# Antibody Fv mutations against a D-alanyl carrier protein

Target, the D-alanyl carrier protein of Bacillus mycoides: MAEFKEQVLDILEEVCENDIVKENLDVQLFEEGILDSFAVVSLLVEFQERLEIEVSISDFDRDEWATPNMVIKKLEEIR

Starting antibody Fv: VH: EVKLVESEGGLVQPGSSMKFSCTASGFNFLLAELAWVRQVPGKGLEWVANILQVLDSIDYLDSLKSRFIISRDNAKNILYLQMSSLKSEDTATYYCARGRYRKGLDYWGQGTTLTVSS VL: DIVMTQSQKFMSTSVGDRVSVTCKASQNIDIRVAWYQQKPGQSPKALIYSASRRFSGVPDRFTGSGSGTDFTLTINNVQSEDLAYFCQQDYTTALTFGGGTKLEIK

This is the structural model for those sequences.
């Protein structure tokens, strides 16, 4: 697993407090209730502090950031 | 590094108003959850108010809701606590703090003391 | 509001001891508890979140446990600078604290 991908998954697990994000990279984060609006804000903080990637809350689209795989892909495109 | 610095405290009479500020640096202020917590001398910690602006989330200790207002100036990275109709029981050290949703308050300022006395 | 009760206001102990500080919530709050340390003349310092997770830089002699209504902070190898401990619930946005437990070091 690439180092960047592992860092993103670690952040997701820490914020979500749920190992499913590492076990099923296609799990539907919002539909399954793993993320809510407050948790998204925490993710954006972690992305900036740990990955040095700034994502505004208006750019965080639930449909485009819906799974761990999609989160990884979006962050790779931005970095 | 995260830094939170409260404005100077003061001595005021009952019925007066006072405004504390907290200047923040070292983190994304716009995304931060921020809180005021106070401590009566020799007593425990009491949560006063918190704000997470990007979600329009503001909450207060019920007994203070009518007299205290939390707010922020995002251009200056300053958190405020406006206190009105002050009473002797409001005498305390006031801390500003930063946290994350359900992850506690991880950074605290040095505190500033309000004394409300005749 | 959720009431957080720390029934032991004071605990006598000695350097090197193992001490358990307890906190009880007035309702089931799952694992939504944080623990703080406060030394004389200092601001509180965060130790534990989500009942059992340590904040970065917190020594492993501090461990948190519990879920539901009963929570424990265990302090191994008590040191002379250890003084007061507070629990806090963050199950709701009303971030209420326990009354605190002060260690009296002999």
């Amino acid at each position: 697993m690439a180092e960047f991908k592992e860092q993103v998954l670690d952040i997701l697990e820490e914020v979500c407090e749920n190992d499913i994000v590492k076990e099923n990279l296609d799990v539907q984060l919002f539909e399954e209730g793993i993320l809510d609006s407050f948790a998204v804000v925490s993710l954006l903080v972690e992305f900036q502090e740990r990955l040095e990637i700034e994502v505004s809350i208006s750019d965080f689209d639930r449909d485009e950031w819906a799974t761990p795989n999609m989160v990884i892909k979006k962050l790779e495109e931005i970095r | 590094e995260v830094k939170l610095v409260e404005s100077e405290g003061g001595l005021v009479q009952p019925g007066s108003s006072m405004k504390f500020s907290c200047t923040a640096s070292g983190f994304n202020f716009l995304l931060a959850e921020l809180a005021w917590v106070r401590q009566v001398p020799g007593k425990g910690l009491e949560w006063v108010a918190n704000i997470l602006q990007v979600l329009d989330s503001i909450d207060y200790l019920d007994s203070l809701k009518s007299r205290f207002i939390i707010s922020r100036d995002n251009a200056k990275n300053i958190l405020y606590l406006q206190m009105s109709s002050l009473k002797s029981e409001d005498t305390a050290t006031y801390y500003c703090a930063r946290g994350r949703y359900r992850k506690g308050l991880d950074y605290w300022g040095q505190g500033t003391t309000l004394t409300v006395s005749s | 509001d959720i009431v957080m009760t720390q029934s032991q206001k004071f605990m006598s102990t000695s350097v090197g001891d193992r001490v358990s500080v307890t906190c009880k919530a007035s309702q089931n709050i799952d694992i939504r508890v944080a623990w703080y340390q406060q030394k004389p003349g200092q601001s509180p310092k965060a130790l534990i979140y989500s009942a059992s997770r340590r904040f970065s830089g917190v020594p492993d002699r501090f461990t948190g446990s519990g879920s539901g209504t009963d929570f424990t902070l265990t302090i191994n190898n008590v040191q002379s600078e250890d003084l007061a401990y507070f629990c806090q619930q963050d199950y709701t946005t009303a971030l209420t604290f326990g009354g605190g437990t002060k260690l009296e070091i002999k």

The site is largely helical, with a hydrophobic patch (F38, V41, L44, V45) and acidic residues (E13, E17, E46, E49). Antibody residues are marked HC (heavy chain) or LC (light chain) and numbered sequentially along each chain; unmarked residues belong to the target.

All structures and binding outcomes here are computational estimates, and none has been measured. Each mutant is compared with the parent sequence, the best design up to that point.

## HC L31F and L52F

Q: What happens with phenylalanine at both HC L31 (CDR-H1) and HC L52 (CDR-H2)?

A: The mutant is predicted to bind worse. HC 31 trades V41 and V45 for Q48 and E54, while HC 52 trades F38 for V45. The pose shifts, perhaps to accommodate the rings, and HC N28 loses its hydrogen bond to Q48.

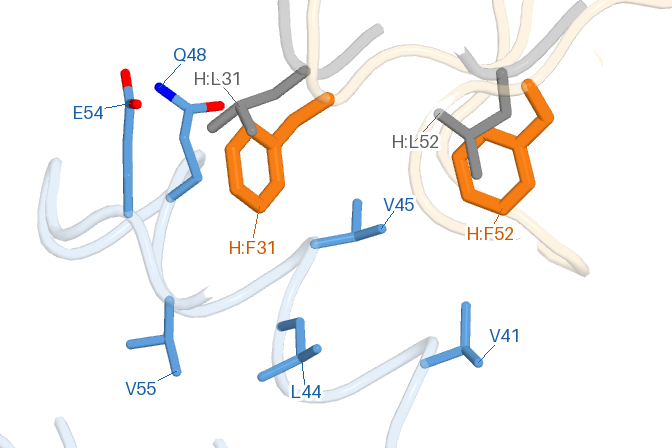
HC L31F and L52F near V41, V45 and Q48, with the old binder laid onto the new pose (old side chains gray, new orange, target blue). In every panel, a dashed line is a polar contact in that particular model; the text counts only contacts that most of the models share.

## HC L52H

Q: How does HC L52H fare?

A: It is predicted to destabilize the complex greatly, and no reliable pose emerges. The leucine lies against F38 and V41, a nonpolar surface that probably suits polar histidine poorly.

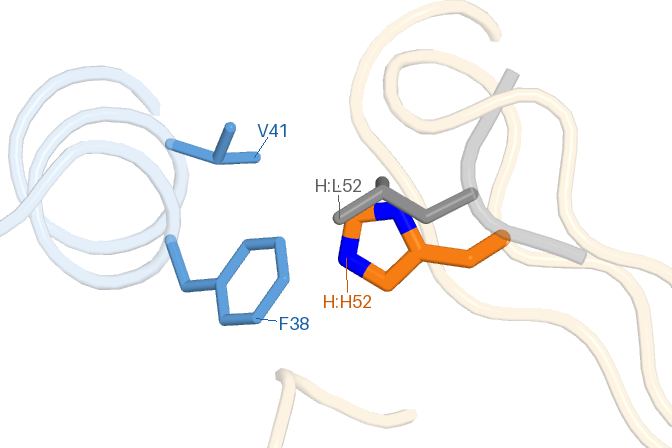
HC L52H with F38 and V41.

## HC-independent mutation LC R53Y

Q: What does LC R53Y do in CDR-L2?

A: Predicted binding hardly changes, so the parent sequence stays. The salt bridge to E13 disappears with nothing in its place, as does the one from HC K103 to E17. Neither seems essential here.

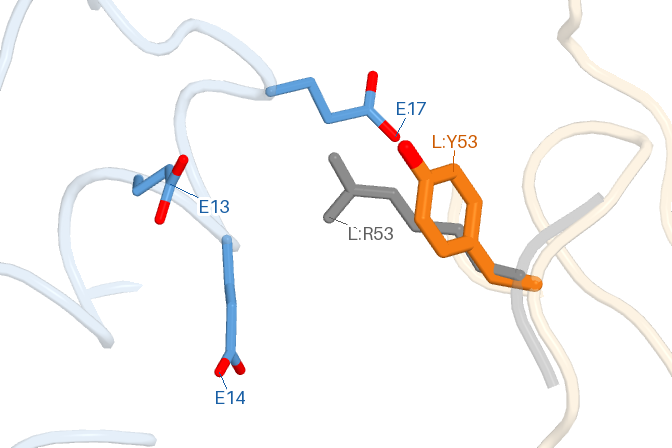
LC R53Y with E13, E14 and E17.

## LC R32H and R53K

Q: What if LC R32H, in CDR-L1, accompanies LC R53K?

A: Much worse binding is predicted, with no dependable pose. The arginines pair with E17 and E13, respectively. Since LC 53 tolerates tyrosine, losing the charge at LC 32 is the likelier cause, though it is not tested alone.

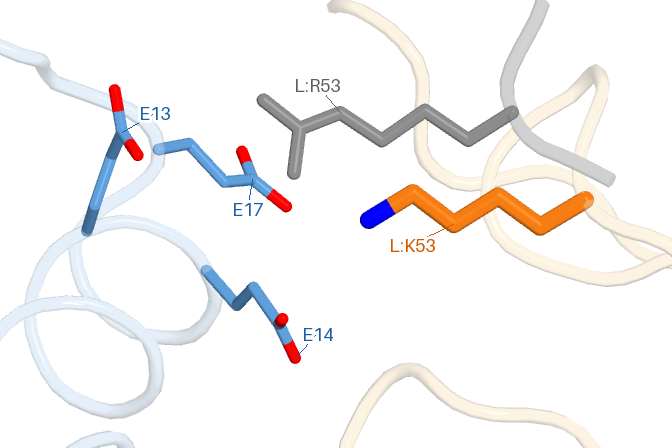
LC R53K with E13, E14 and E17.

## HC L31F and L52V

Q: How does HC L31F do alongside HC L52V?

A: This pair is predicted to bind far worse. HC F31 keeps the leucine's contacts with V41, L44 and V45, but HC V52 loses F38 and V41. Valine may be too short to reach them.

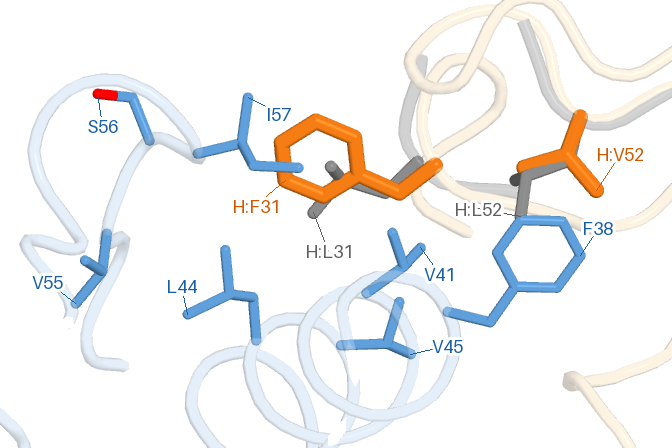
HC L31F and L52V near F38, V41, L44 and V45.

## HC F27M and Y101F

Q: What follows from HC F27M (CDR-H1) with HC Y101F (CDR-H3)?

A: Together they are predicted to stabilize the complex, and this mutant becomes the parent sequence. HC 27 goes from grazing E49 to no lasting contact. HC 101 extends its packing from F38 to V41, S42 and V45, plausibly because a ring without a hydroxyl buries more easily. HC K103 also gains a hydrogen bond to the V15 backbone.

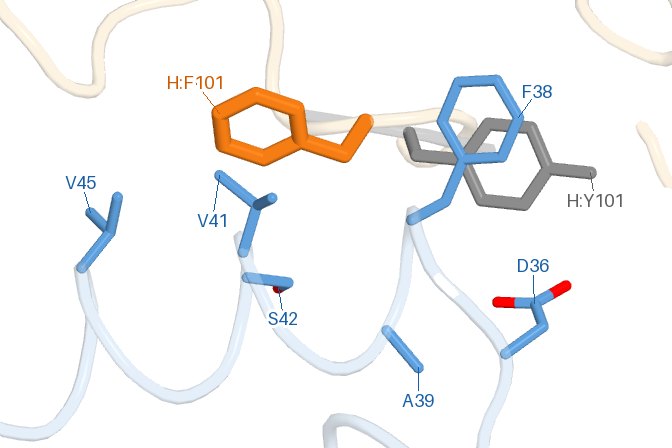
HC Y101F with F38, V41, S42 and V45.

## LC Y49I

Q: Does the framework mutation LC Y49I matter?

A: The mutant is predicted to bind better and is carried forward. The tyrosine only brushes E17, and isoleucine makes no persistent contact. HC R102 gains a salt bridge to D36, so the benefit may be indirect; the contacts at LC 49 do not explain it.

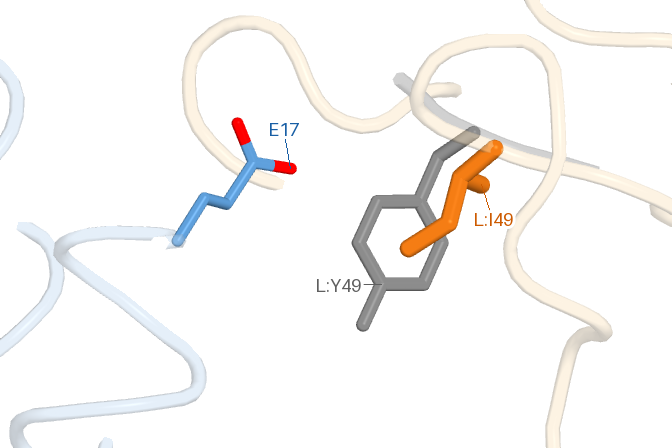
LC Y49I with E17.

## HC L31Y and S57V

Q: What comes of HC L31Y with HC S57V, in CDR-H2?

A: A more stable complex is predicted, making this the new parent sequence. HC 31 leaves V41, L44 and V45 to rest on I57 and hydrogen-bond to its backbone, which tyrosine's hydroxyl allows. HC 57, previously out of contact, now skims F38. Neither mutation is tested alone.

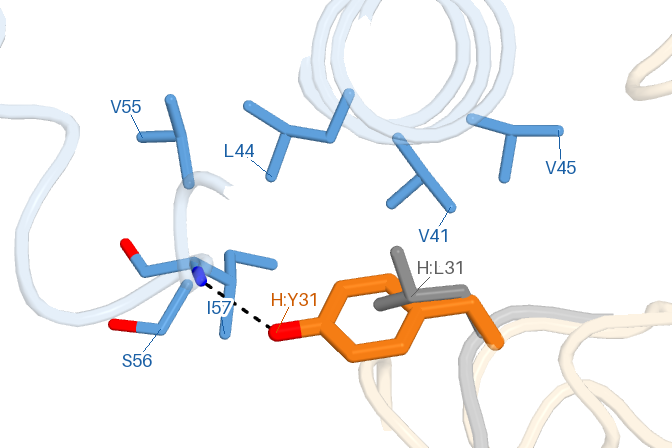
HC L31Y with V41, L44, V45 and I57.

## HC V54I and R98K

Q: What about HC V54I (CDR-H2) with HC R98K (CDR-H3)?

A: They are predicted to destabilize the complex markedly. HC K98 keeps the salt bridge to E49, while HC 54 moves from V41 to L44, V45 and I57. HC Y31 loses its hold on I57, suggesting that the larger isoleucine displaces it.

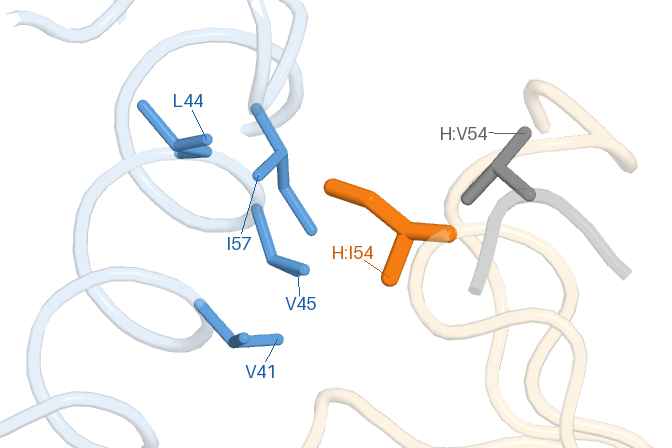
HC V54I near V41, L44, V45 and I57, with the old binder laid onto the new pose.

## HC F101T

Q: What is the effect of HC F101T?

A: Predicted binding is worse. Threonine contacts F38 but gives up the ring's packing on V41, S42 and V45. It is probably too small and polar to cover that surface.

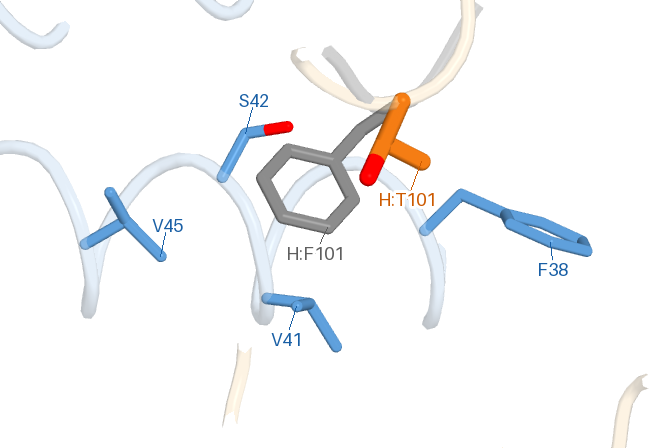
HC F101T with F38, V41, S42 and V45.

## HC V54F and R100H

Q: How does HC V54F combine with HC R100H, in CDR-H3?

A: The mutant is predicted to bind much worse, and its pose is uncertain. In the parent sequence, HC V54 contacts V41 and HC R100 pairs with E46 and E49. Added bulk, lost charge or both could be responsible.

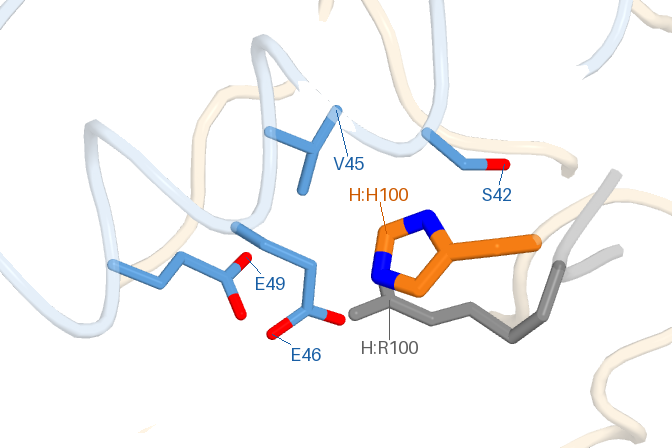
HC R100H with S42, V45, E46 and E49.

## HC Y31L and R100S

Q: What happens with HC Y31L and HC R100S?

A: Predicted stability is about the same, and the parent sequence is kept. HC 31 returns from I57 to V41, L44 and V45, while HC S100 forfeits both salt bridges. Those bridges and the I57 hydrogen bond appear dispensable, unless the two mutations offset each other.

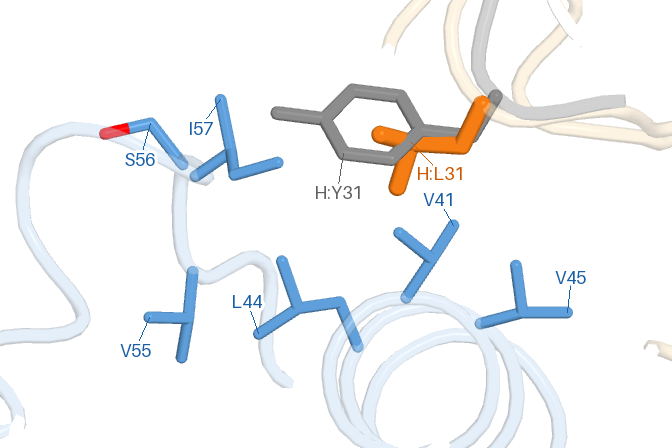
HC Y31L with V41, L44, V45 and I57.

## HC Y31W and L52I

Q: How do HC Y31W and HC L52I perform?

A: They are predicted to destabilize the complex. Tryptophan spreads over V41, L44, V45, S56 and I57 but loses the backbone hydrogen bond. HC I52 contacts F38 just as leucine does. Broader contact is not enough, and the cause remains unclear.

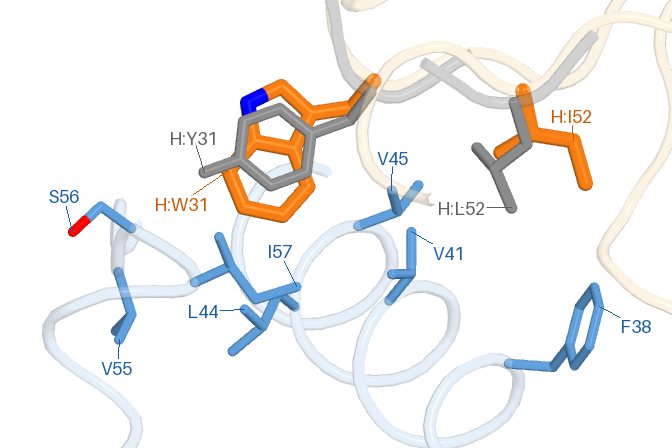
HC Y31W and L52I near F38, V41, V45 and I57.

## HC F101Y

Q: What does restoring tyrosine through HC F101Y do?

A: It is predicted to bind far worse. The ring withdraws from V41, S42 and V45 to F38, and HC R102 and LC T93 both lose F38. Only a hydroxyl is added, suggesting that it is costly to bury here and that its removal drove the earlier gain.

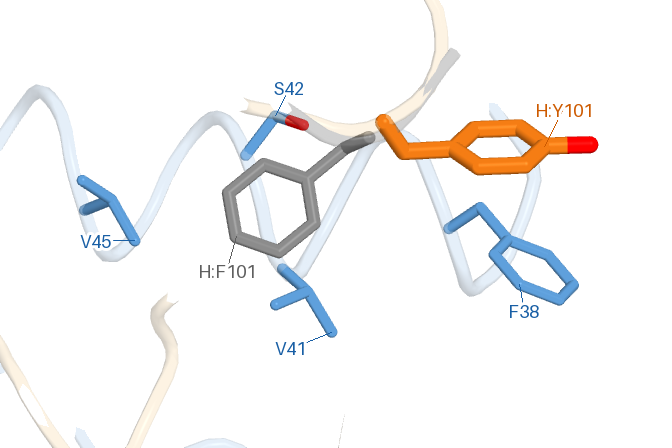
HC F101Y with F38, V41, S42 and V45.

## HC R100F and F101V

Q: What results from HC R100F with HC F101V?

A: A large loss of stability is predicted. HC F100 lies against V45 and E46 in place of the salt bridges, while HC V101 reaches only F38. The neighboring ring apparently cannot substitute for one at HC 101.

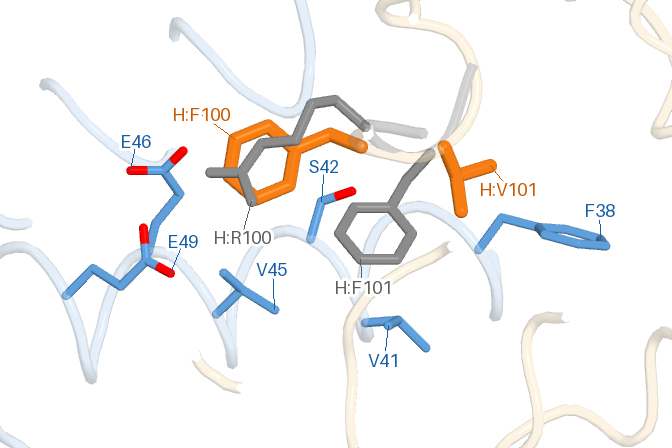
HC R100F and F101V near F38, V45, E46 and E49.

## HC L55P and LC T93Y

Q: What about HC L55P (CDR-H2) with LC T93Y (CDR-L3)?

A: The pair is predicted to bind much worse. Proline keeps F38 but drops S37 and V41, and tyrosine scarcely meets F38, where threonine packed. HC L52 also loses F38, so proline may distort the loop, though either mutation could contribute.

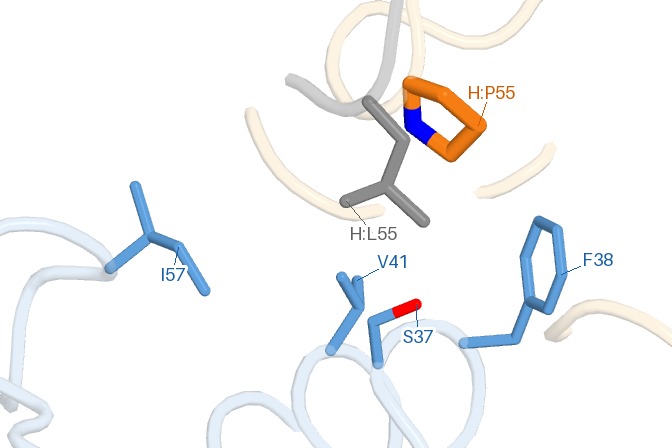
HC L55P with S37, F38 and V41.

## The final design

The best design carries HC F27M, L31Y, S57V and Y101F, plus LC Y49I. It is predicted to bind far better than the start, with a confidently modelled interface.

Final sequence: VH: EVKLVESEGGLVQPGSSMKFSCTASGMNFLYAELAWVRQVPGKGLEWVANILQVLDVIDYLDSLKSRFIISRDNAKNILYLQMSSLKSEDTATYYCARGRFRKGLDYWGQGTTLTVSS VL: DIVMTQSQKFMSTSVGDRVSVTCKASQNIDIRVAWYQQKPGQSPKALIISASRRFSGVPDRFTGSGSGTDFTLTINNVQSEDLAYFCQQDYTTALTFGGGTKLEIK

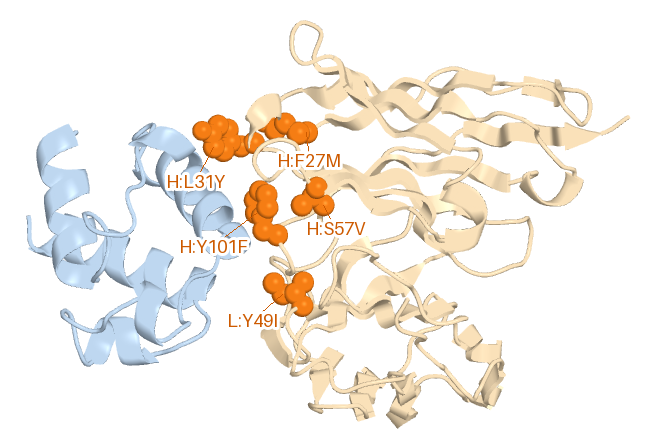
The final complex, with the target pale blue, the binder pale orange and mutated side chains as orange spheres.

## What the target wants

The predictions favor nonpolar side chains of well-matched size on the hydrophobic patch. The clearest preference is phenylalanine at HC 101, covering V41, S42 and V45. They also favor keeping HC L52, V54 and L55 against F38 and V41. HC 31 accommodates tyrosine reaching I57 or leucine on the patch, and isoleucine is preferred to tyrosine at LC 49.

Around the patch, the favored design pairs LC R32 and HC K103 with E17, and HC R98 with E49. The salt bridges of LC R53 and HC R100 look more expendable.

The predictions argue against tyrosine or small residues at HC 101 and histidine at HC 52. Enlarging HC 54, placing proline at HC 55 and removing the charge at LC 32 also look risky, though each is seen only alongside another mutation.